# A minibinder for the acyl carrier protein of Nocardia

The target was an acyl carrier protein from Nocardia.

Target sequence: MLDHLDNELDRAELRAFVADELEFSADEITDTAEFAADLGVDSLSAMELIVVLQKKYRVKLREDELPEVLSLGVLYDLIADKLRAAVR

Starting binder sequence: MSRRFLKALRAMRARLSSRSALERYLRRVERVMEVVRRRYADEDDDDPGLSEMLEALEEEKEETEREIRRLA

Predicted complex (target, then binder):
């Protein structure tokens, strides 16, 4: 891993992590597949995912910051924005 | 309070019609509470987002327990 990229978000890493957490294959977690509508992820699983993502990437994801529809692409953009804001 | 998540959790519970389904749901709520508590305890500072989430889960646990007793 590269020290220079500590605060940059690796999309393939996020995809693999989310897939593992939700018990899907990485192929099922496309950028646009909606967790609830397309993949059947319920609200408890979504809440747990948010918590583990906050820990993994050391970001805070408040309810009022989360789009109504969650997908890998949405999570990537949100976490990447948070990581950019935190860079020193 | 995490209003959006609490509303979504209530909707999940409302679709459950048997005591066994509610008991399985309760166990899931308790597992997520454990995850949240563990992450909250690992933070150097308080995390109000995690605290609100934990409060919502605690309320849902209590409501689910009441429903299970009602169906007993």
């Amino acid at each position: 891993m590269l020290d220079h990229l500590d605060n940059e978000l690796d999309r393939a890493e996020l995809r693999a992590f989310v897939a593992d957490e939700l018990e899907f294959s990485a192929d099922e977690i496309t950028d646009t597949a909606e967790f609830a509508a397309d993949l059947g992820v319920d609200s408890l699983s979504a809440m747990e995912l948010i918590v583990v993502l906050q820990k993994k990437y050391r970001v805070k994801l408040r309810e009022d910051e989360l789009p109504e529809v969650l997908s890998l692409g949405v999570l990537y953009d949100l976490i990447a924005d948070k990581l950019r804001a935190a860079v020193r | 309070m995490s209003r959006r998540f609490l509303k979504a959790l209530r909707a999940m519970r409302a679709r459950l019609s048997s005591r066994s389904a509610l008991e399985r749901y309760l166990r899931r709520v308790e597992r997520v509470m454990e995850v949240v508590r563990r992450r909250y305890a690992d933070e150097d500072d308080d995390d109000p987002g995690l605290s609100e989430m934990l409060e919502a889960l605690e309320e849902e646990k209590e409501e689910t327990e009441r429903e299970i007793r009602r169906l007993a």

All structures and binding effects described here were predicted by computer rather than measured.

## The helices facing target Glu63 and Leu44

Step 1 combined p.Arg4Tyr and p.Val32Met and was predicted to be severely damaging. Arg4, in the binder's first helix, had hydrogen-bonded to target Glu63 and the backbone of Leu66 and Pro67. Val32, in its second helix, had rested against target Leu44 and Glu48. The variant could not be placed reliably on the target, and the starting design remained the running best.

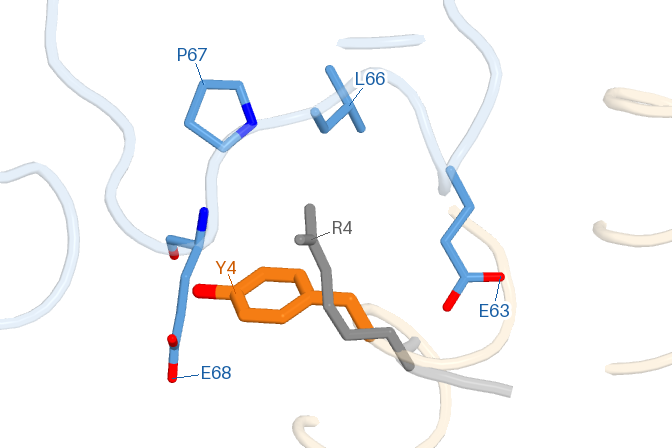
In this view of p.Arg4Tyr, overlaid on the earlier pose, the old side chain is gray, the new one orange, and target Glu63, Leu66, Pro67 and Glu68 blue. Only one of the repeated predictions is pictured each time, with dashes for its possible hydrogen bonds; only those that persist from model to model count as bonds in the text.

In step 2, p.Arg28Lys with p.Val36Ile, both in the second helix, was predicted to be damaging. Binder Lys28 preserved arginine's salt bridge to target Asp42, hydrogen bond to Ser45 and packing against Leu44. Binder Ile36 met target Val51 more fully than valine had, but binder Asp47 lost touch with target Lys60. The local contacts did not explain the decline, and the pair was dropped.

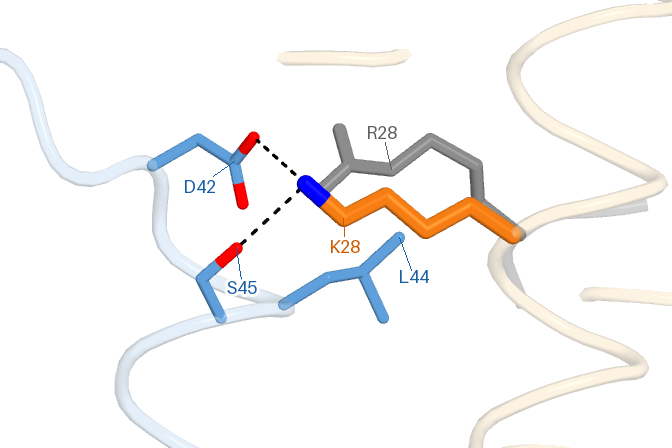
The replacement p.Arg28Lys is shown with target Asp42, Leu44 and Ser45.

The prediction for step 3, p.Met1Thr with p.Asp42Tyr, was severely damaging. Binder Met1 had made no lasting contact, whereas binder Asp42, ending the second helix, had formed a salt bridge with target Lys55. Neutral tyrosine could not supply that charge, a possible reason why no dependable binding arrangement emerged.

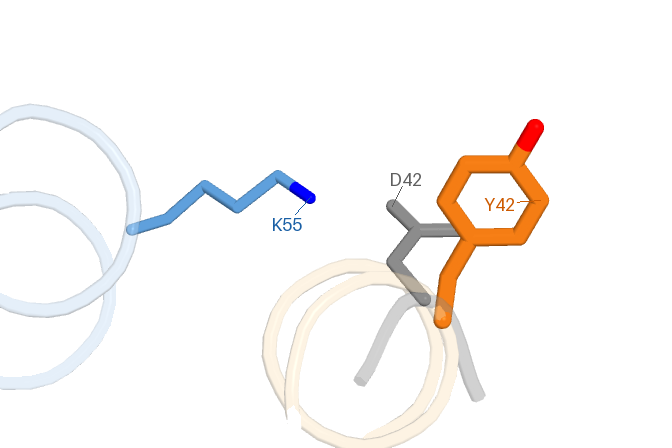
Overlaid on the earlier pose, p.Asp42Tyr appears beside target Lys55.

## The contacts around target Met47

Step 4 paired p.Phe5Tyr with p.Asp47Glu and was predicted to be strongly damaging. Phe5, in the binder's first helix, had lain against target Met47, Glu63 and Leu66, and Asp47, in the loop before its third helix, against target Lys60. Although both replacements were conservative, the modelled complex became uncertain, and neither could be singled out as the cause.

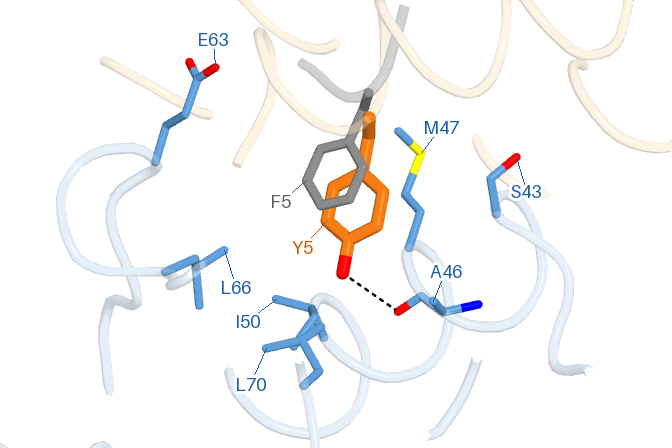
The replacement p.Phe5Tyr is drawn among target residues including Met47, Glu63 and Leu66.

Together, p.Leu9Met and p.Val36Trp were predicted to be severely damaging in step 5. Leu9, in the binder's first helix, had covered the hydrophobic side chains of target Leu44 and Met47, while binder Val36 had only grazed target Val51. No reliable complex was obtained, perhaps because tryptophan needed more room than the site offered. The starting design was still the running best.

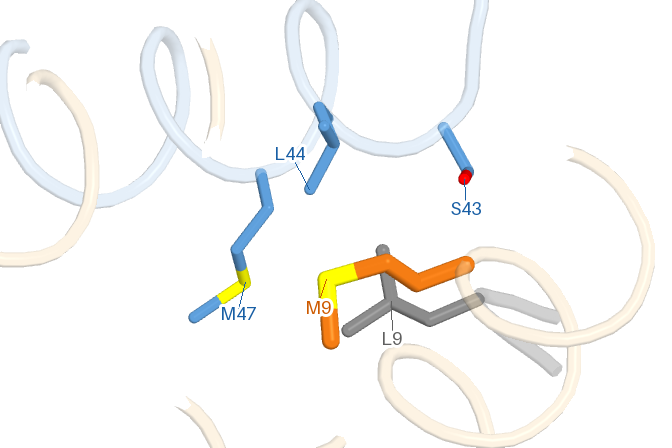
Target Ser43, Leu44 and Met47 accompany p.Leu9Met.

## The acidic loop and the flanking helices

Step 6 introduced p.Asp47Asn alone, which was predicted to be highly advantageous. Binder Asn47 lay against target Lys60 as aspartate had, and the gains appeared elsewhere. Binder Arg39 hydrogen-bonded to the backbone of target Gln54, and binder Glu52 formed a salt bridge with target Arg62 and a hydrogen bond to the Glu63 backbone. Removing a charge from a run of acidic residues may have eased repulsion and let the neighboring helices settle. This variant became the running best.

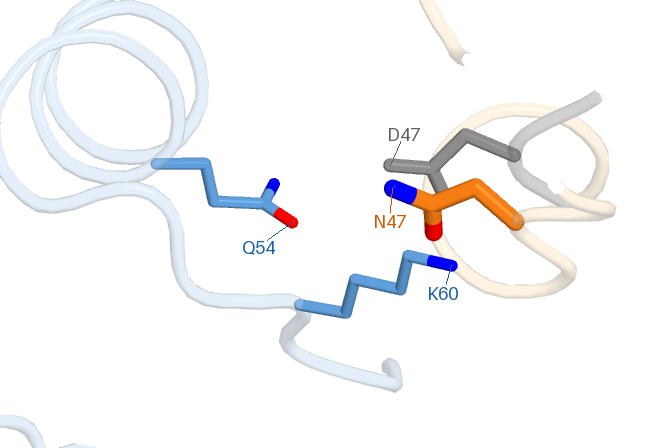
The replacement p.Asp47Asn is shown near target Gln54 and Lys60.

For step 7, p.Arg28Met with p.Leu50Tyr, the predicted effect was severely damaging. Methionine could not reproduce the salt bridge from binder Arg28 to target Asp42. In the binder's third helix, a larger ring replaced a leucine that had only brushed target Val51 and Gln54. Either change might have explained why the variant lacked a trustworthy placement, and neither was kept.

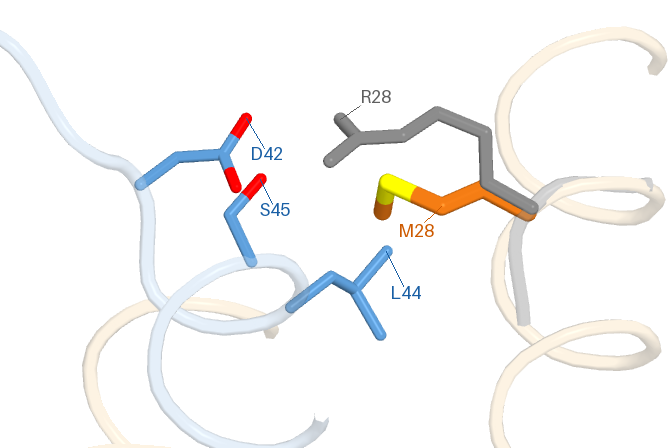
Laid onto the earlier pose, p.Arg28Met is shown with target Asp42, Leu44 and Ser45.

Step 8, combining p.Phe5Leu and p.Asp46Glu, was predicted to be damaging. Binder Leu5 still touched target Met47 but lacked phenylalanine's contacts with Glu63 and Leu66. In the binder's loop, Glu46 retained the backbone hydrogen bond to target Lys60, but binder Glu52 lost its links to target Arg62 and Glu63. The smaller side chain at position 5 seemed the likelier cause, although it was not tested alone.

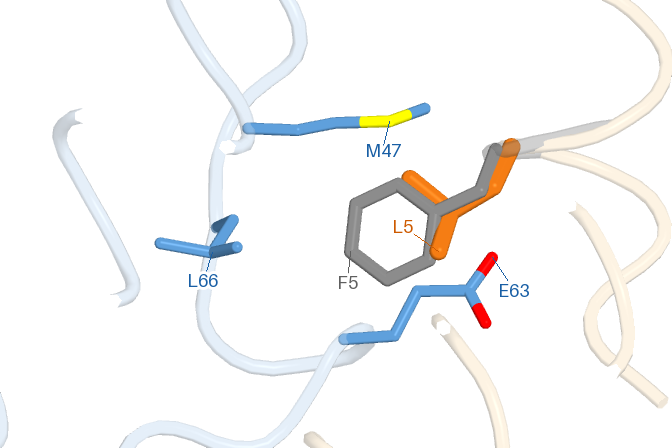
The replacement p.Phe5Leu faces target Met47, Glu63 and Leu66.

On its own, p.Gly49Val was predicted to be damaging in step 9. Gly49, early in the binder's third helix, had scarcely reached target Leu61 and Arg62, whereas valine pressed against both and against Glu63. However, binder Phe5 lost its backbone hydrogen bond to target Glu63, binder Asn47 left target Lys60, and the salt bridge from binder Glu52 to target Arg62 broke. The added bulk apparently displaced more useful contacts.

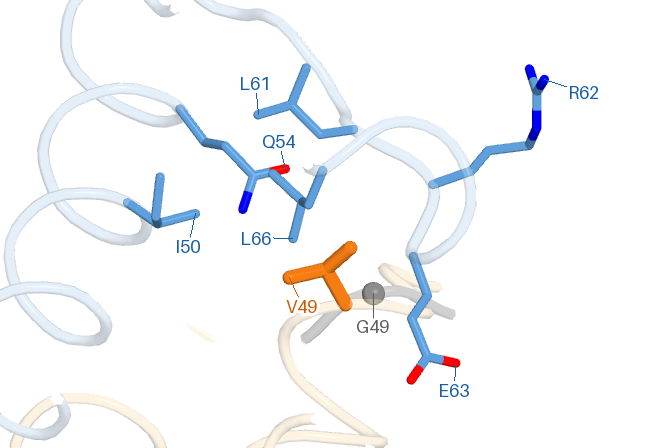
The replacement p.Gly49Val is drawn with target residues including Leu61, Arg62 and Glu63.

Step 10 brought p.Leu9Asn and p.Glu52Ala, a pair predicted to be strongly damaging. Asparagine put a polar group where binder Leu9 had met target Leu44 and Met47, and alanine removed the binder carboxylate that had paired with target Arg62. Both changes plausibly contributed to the lack of a credible complex. The design from step 6 remained the running best.

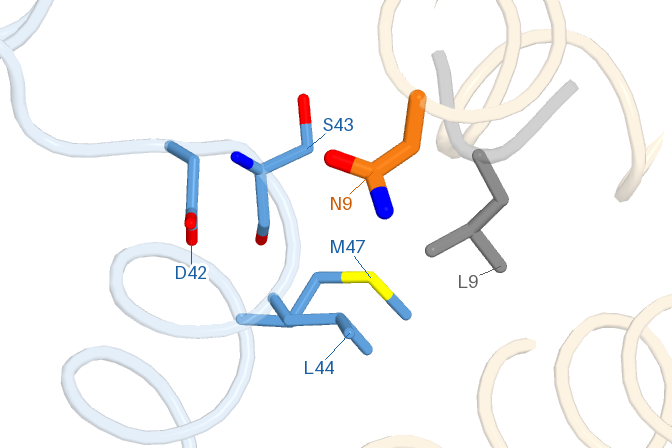
Superimposed on the earlier pose, p.Leu9Asn appears with target Asp42, Ser43, Leu44 and Met47.

## The second helix beside target Val51

In step 11, p.Val36Thr alone was predicted to be severely damaging. Binder Val36 had made only marginal contact with target Val51, yet exchanging a methyl group for a hydroxyl left the binder without a reliable placement. So slight a contact did not explain the effect, and the valine may instead have supported the binder's own hydrophobic packing.

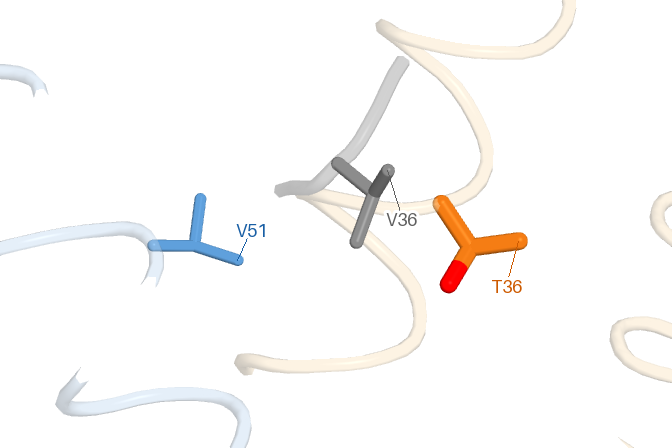
The replacement p.Val36Thr is shown beside target Val51.

Step 12 tested p.Val36His, and the prediction was again severely damaging. With a larger, polar ring in place of the valine near target Val51, the complex was again uncertain. Together with the isoleucine and tryptophan variants, which had carried other changes, this suggested a site suited to a small nonpolar residue. Valine was retained.

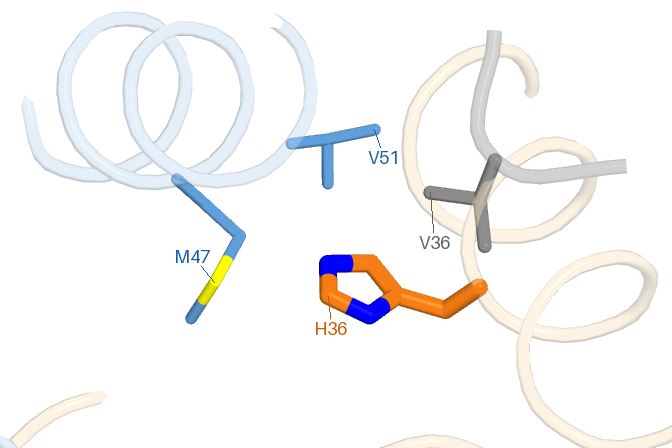
Target Met47 and Val51 are drawn with p.Val36His.

## The surfaces at target Glu63, Ser43 and Lys60

The combination of p.Phe5Gln and p.Gly49Val in step 13 was predicted to be strongly damaging. Binder Gln5 held on to target Glu63 but gave up Met47 and Leu66, while binder Val49 lay against target Leu61 and Arg62. The bonds gained in step 6 all disappeared. The decline exceeded that with p.Gly49Val alone, suggesting that polar glutamine was a poor substitute for the aromatic ring.

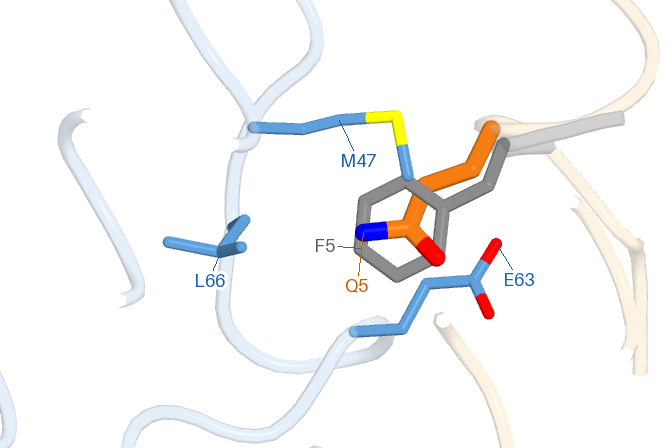
The replacement p.Phe5Gln is shown with target Met47, Glu63 and Leu66.

Step 14 joined p.Met12Asp to p.Asp45Gly and was predicted to be advantageous. Met12, in the binder's first helix, had rested on target Asp42, Ser43 and Leu44. Aspartate instead hydrogen-bonded to the side chain and backbone of target Ser43, and the backbone of binder Ala8 also bonded to that serine. Ser43 began a target helix, where exposed backbone amides commonly suit a carboxylate.

There were apparent costs, since binder Asp12 sat near the like charge of target Asp42, Gly45 in the binder's loop gave up a salt bridge to target Lys60, and binder Arg39 lost its bond to target Gln54. The new hydrogen bonds or the less acidic loop may have outweighed these losses. Both replacements entered the running best.

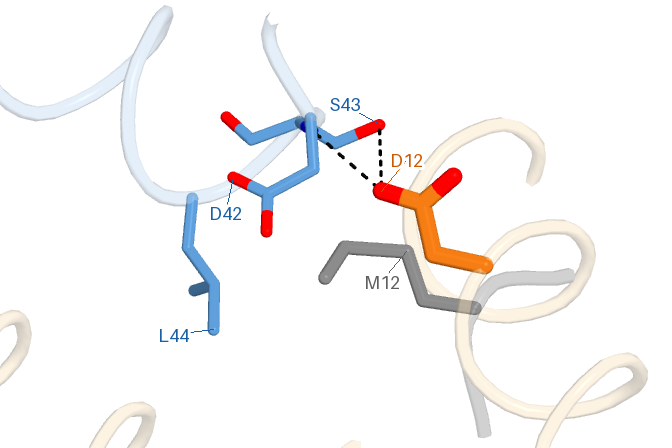
The replacement p.Met12Asp is drawn beside target Asp42, Ser43 and Leu44.

Step 15 applied p.Gly49Val to this new background, where it was predicted to be damaging. Valine again added packing against target Leu61, Arg62 and Glu63. Meanwhile, binder Arg4 and Phe5 lost their backbone hydrogen bonds to target Glu63, and binder Asn47 left target Lys60. The recurring losses supported the inference that glycine allowed a closer fit, and it stayed.

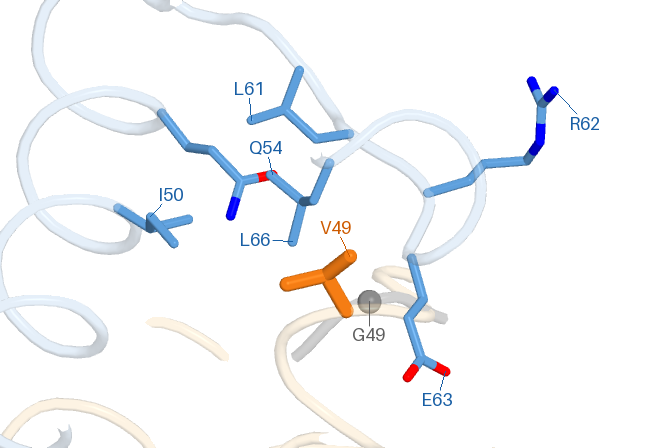
Target Leu61, Arg62 and Glu63 are among the residues surrounding p.Gly49Val.

A damaging effect was predicted for p.Glu43Met in step 16. At the end of the binder's second helix, methionine lay against target Lys60, which glutamate had hardly touched, and binder Asp44 gained a backbone hydrogen bond to that lysine. In exchange, binder Asp46 lost its salt bridge to target Lys60, and binder Asn47 lost a hydrogen bond it had by then formed with target Gln54. Those polar links appeared to matter more, and the replacement was discarded.

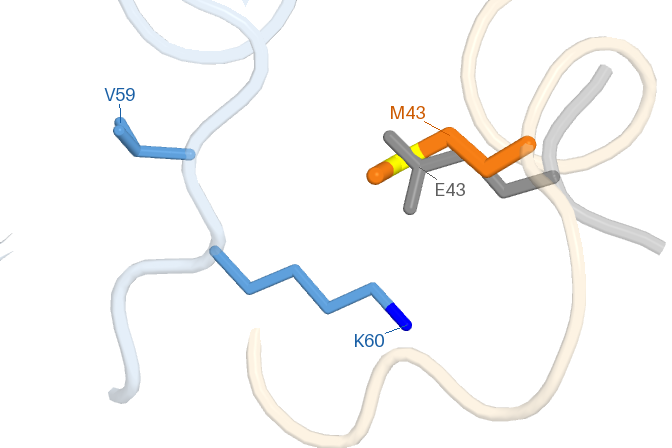
The replacement p.Glu43Met is shown with target Val59 and Lys60.

Step 17 combined p.Phe5Tyr with p.Val32Leu and was predicted to be advantageous. Binder Tyr5 preserved the ring's contacts with target Met47, Glu63 and Leu66. Binder Val32 had been touching only target Leu44, whereas the longer leucine also reached Met47 and Glu48. Better filling of this surface was a plausible explanation, although neither replacement was isolated. The result also suggested that the trouble in step 4 had come from p.Asp47Glu or the earlier background. Both replacements were kept.

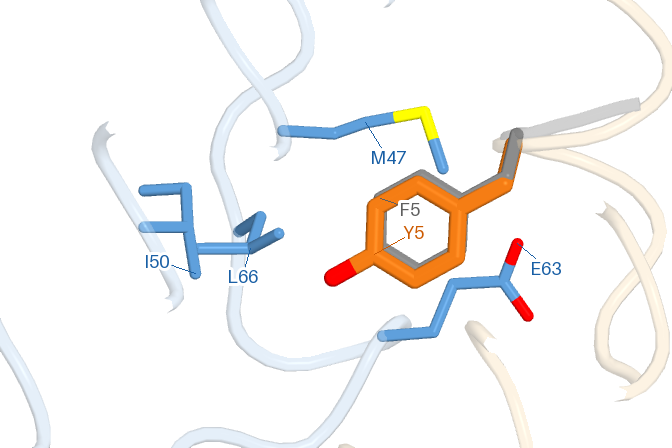
The replacement p.Phe5Tyr is drawn with target Met47, Ile50, Glu63 and Leu66.

## The interface as a whole

The design from step 17 was the best overall, carrying p.Phe5Tyr, p.Met12Asp, p.Val32Leu, p.Asp45Gly and p.Asp47Asn. Its interface was modelled with confidence, and it was predicted to be a large improvement on the start.

Final binder sequence: MSRRYLKALRADRARLSSRSALERYLRRVERLMEVVRRRYADEDGDNPGLSEMLEALEEEKEETEREIRRLA

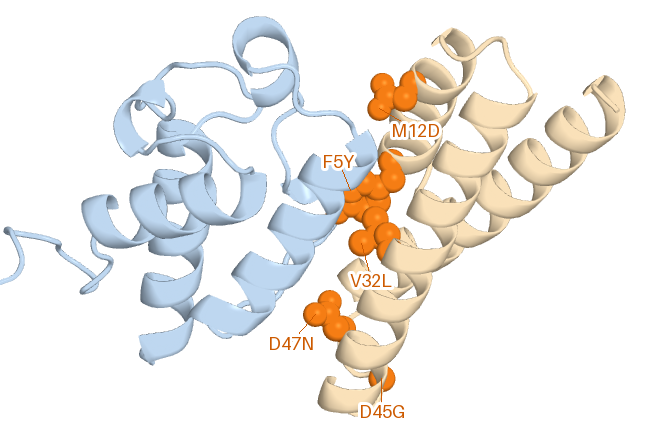
The final complex shows the target in pale blue, the binder in pale orange, and side chains that differ from the start as orange spheres.

The predictions favored hydrophobic cover for target Leu44, Met47 and Val51, supplied by binder Leu9, Tyr25, Val29, Leu32, Met53 and Leu57, with an aromatic ring at binder position 5 spanning target Met47, Glu63 and Leu66. Around this core they favored matched polar partners. Binder Arg4 met target Glu63, a positive residue at binder position 28 met target Asp42, and binder Asp12 met target Ser43. Binder Asp46 and Glu52 paired with target Lys60 and Arg62, while neutral asparagine was preferred to aspartate at binder position 47.

The changes to avoid, by the same predictions, were valine in place of binder Gly49, polar residues at binder position 36 and methionine at binder position 43. Evidence from paired replacements also argued against losing the ring at binder position 5 or making position 9 polar. Extra packing was not favored when it came at the expense of existing hydrogen bonds and salt bridges.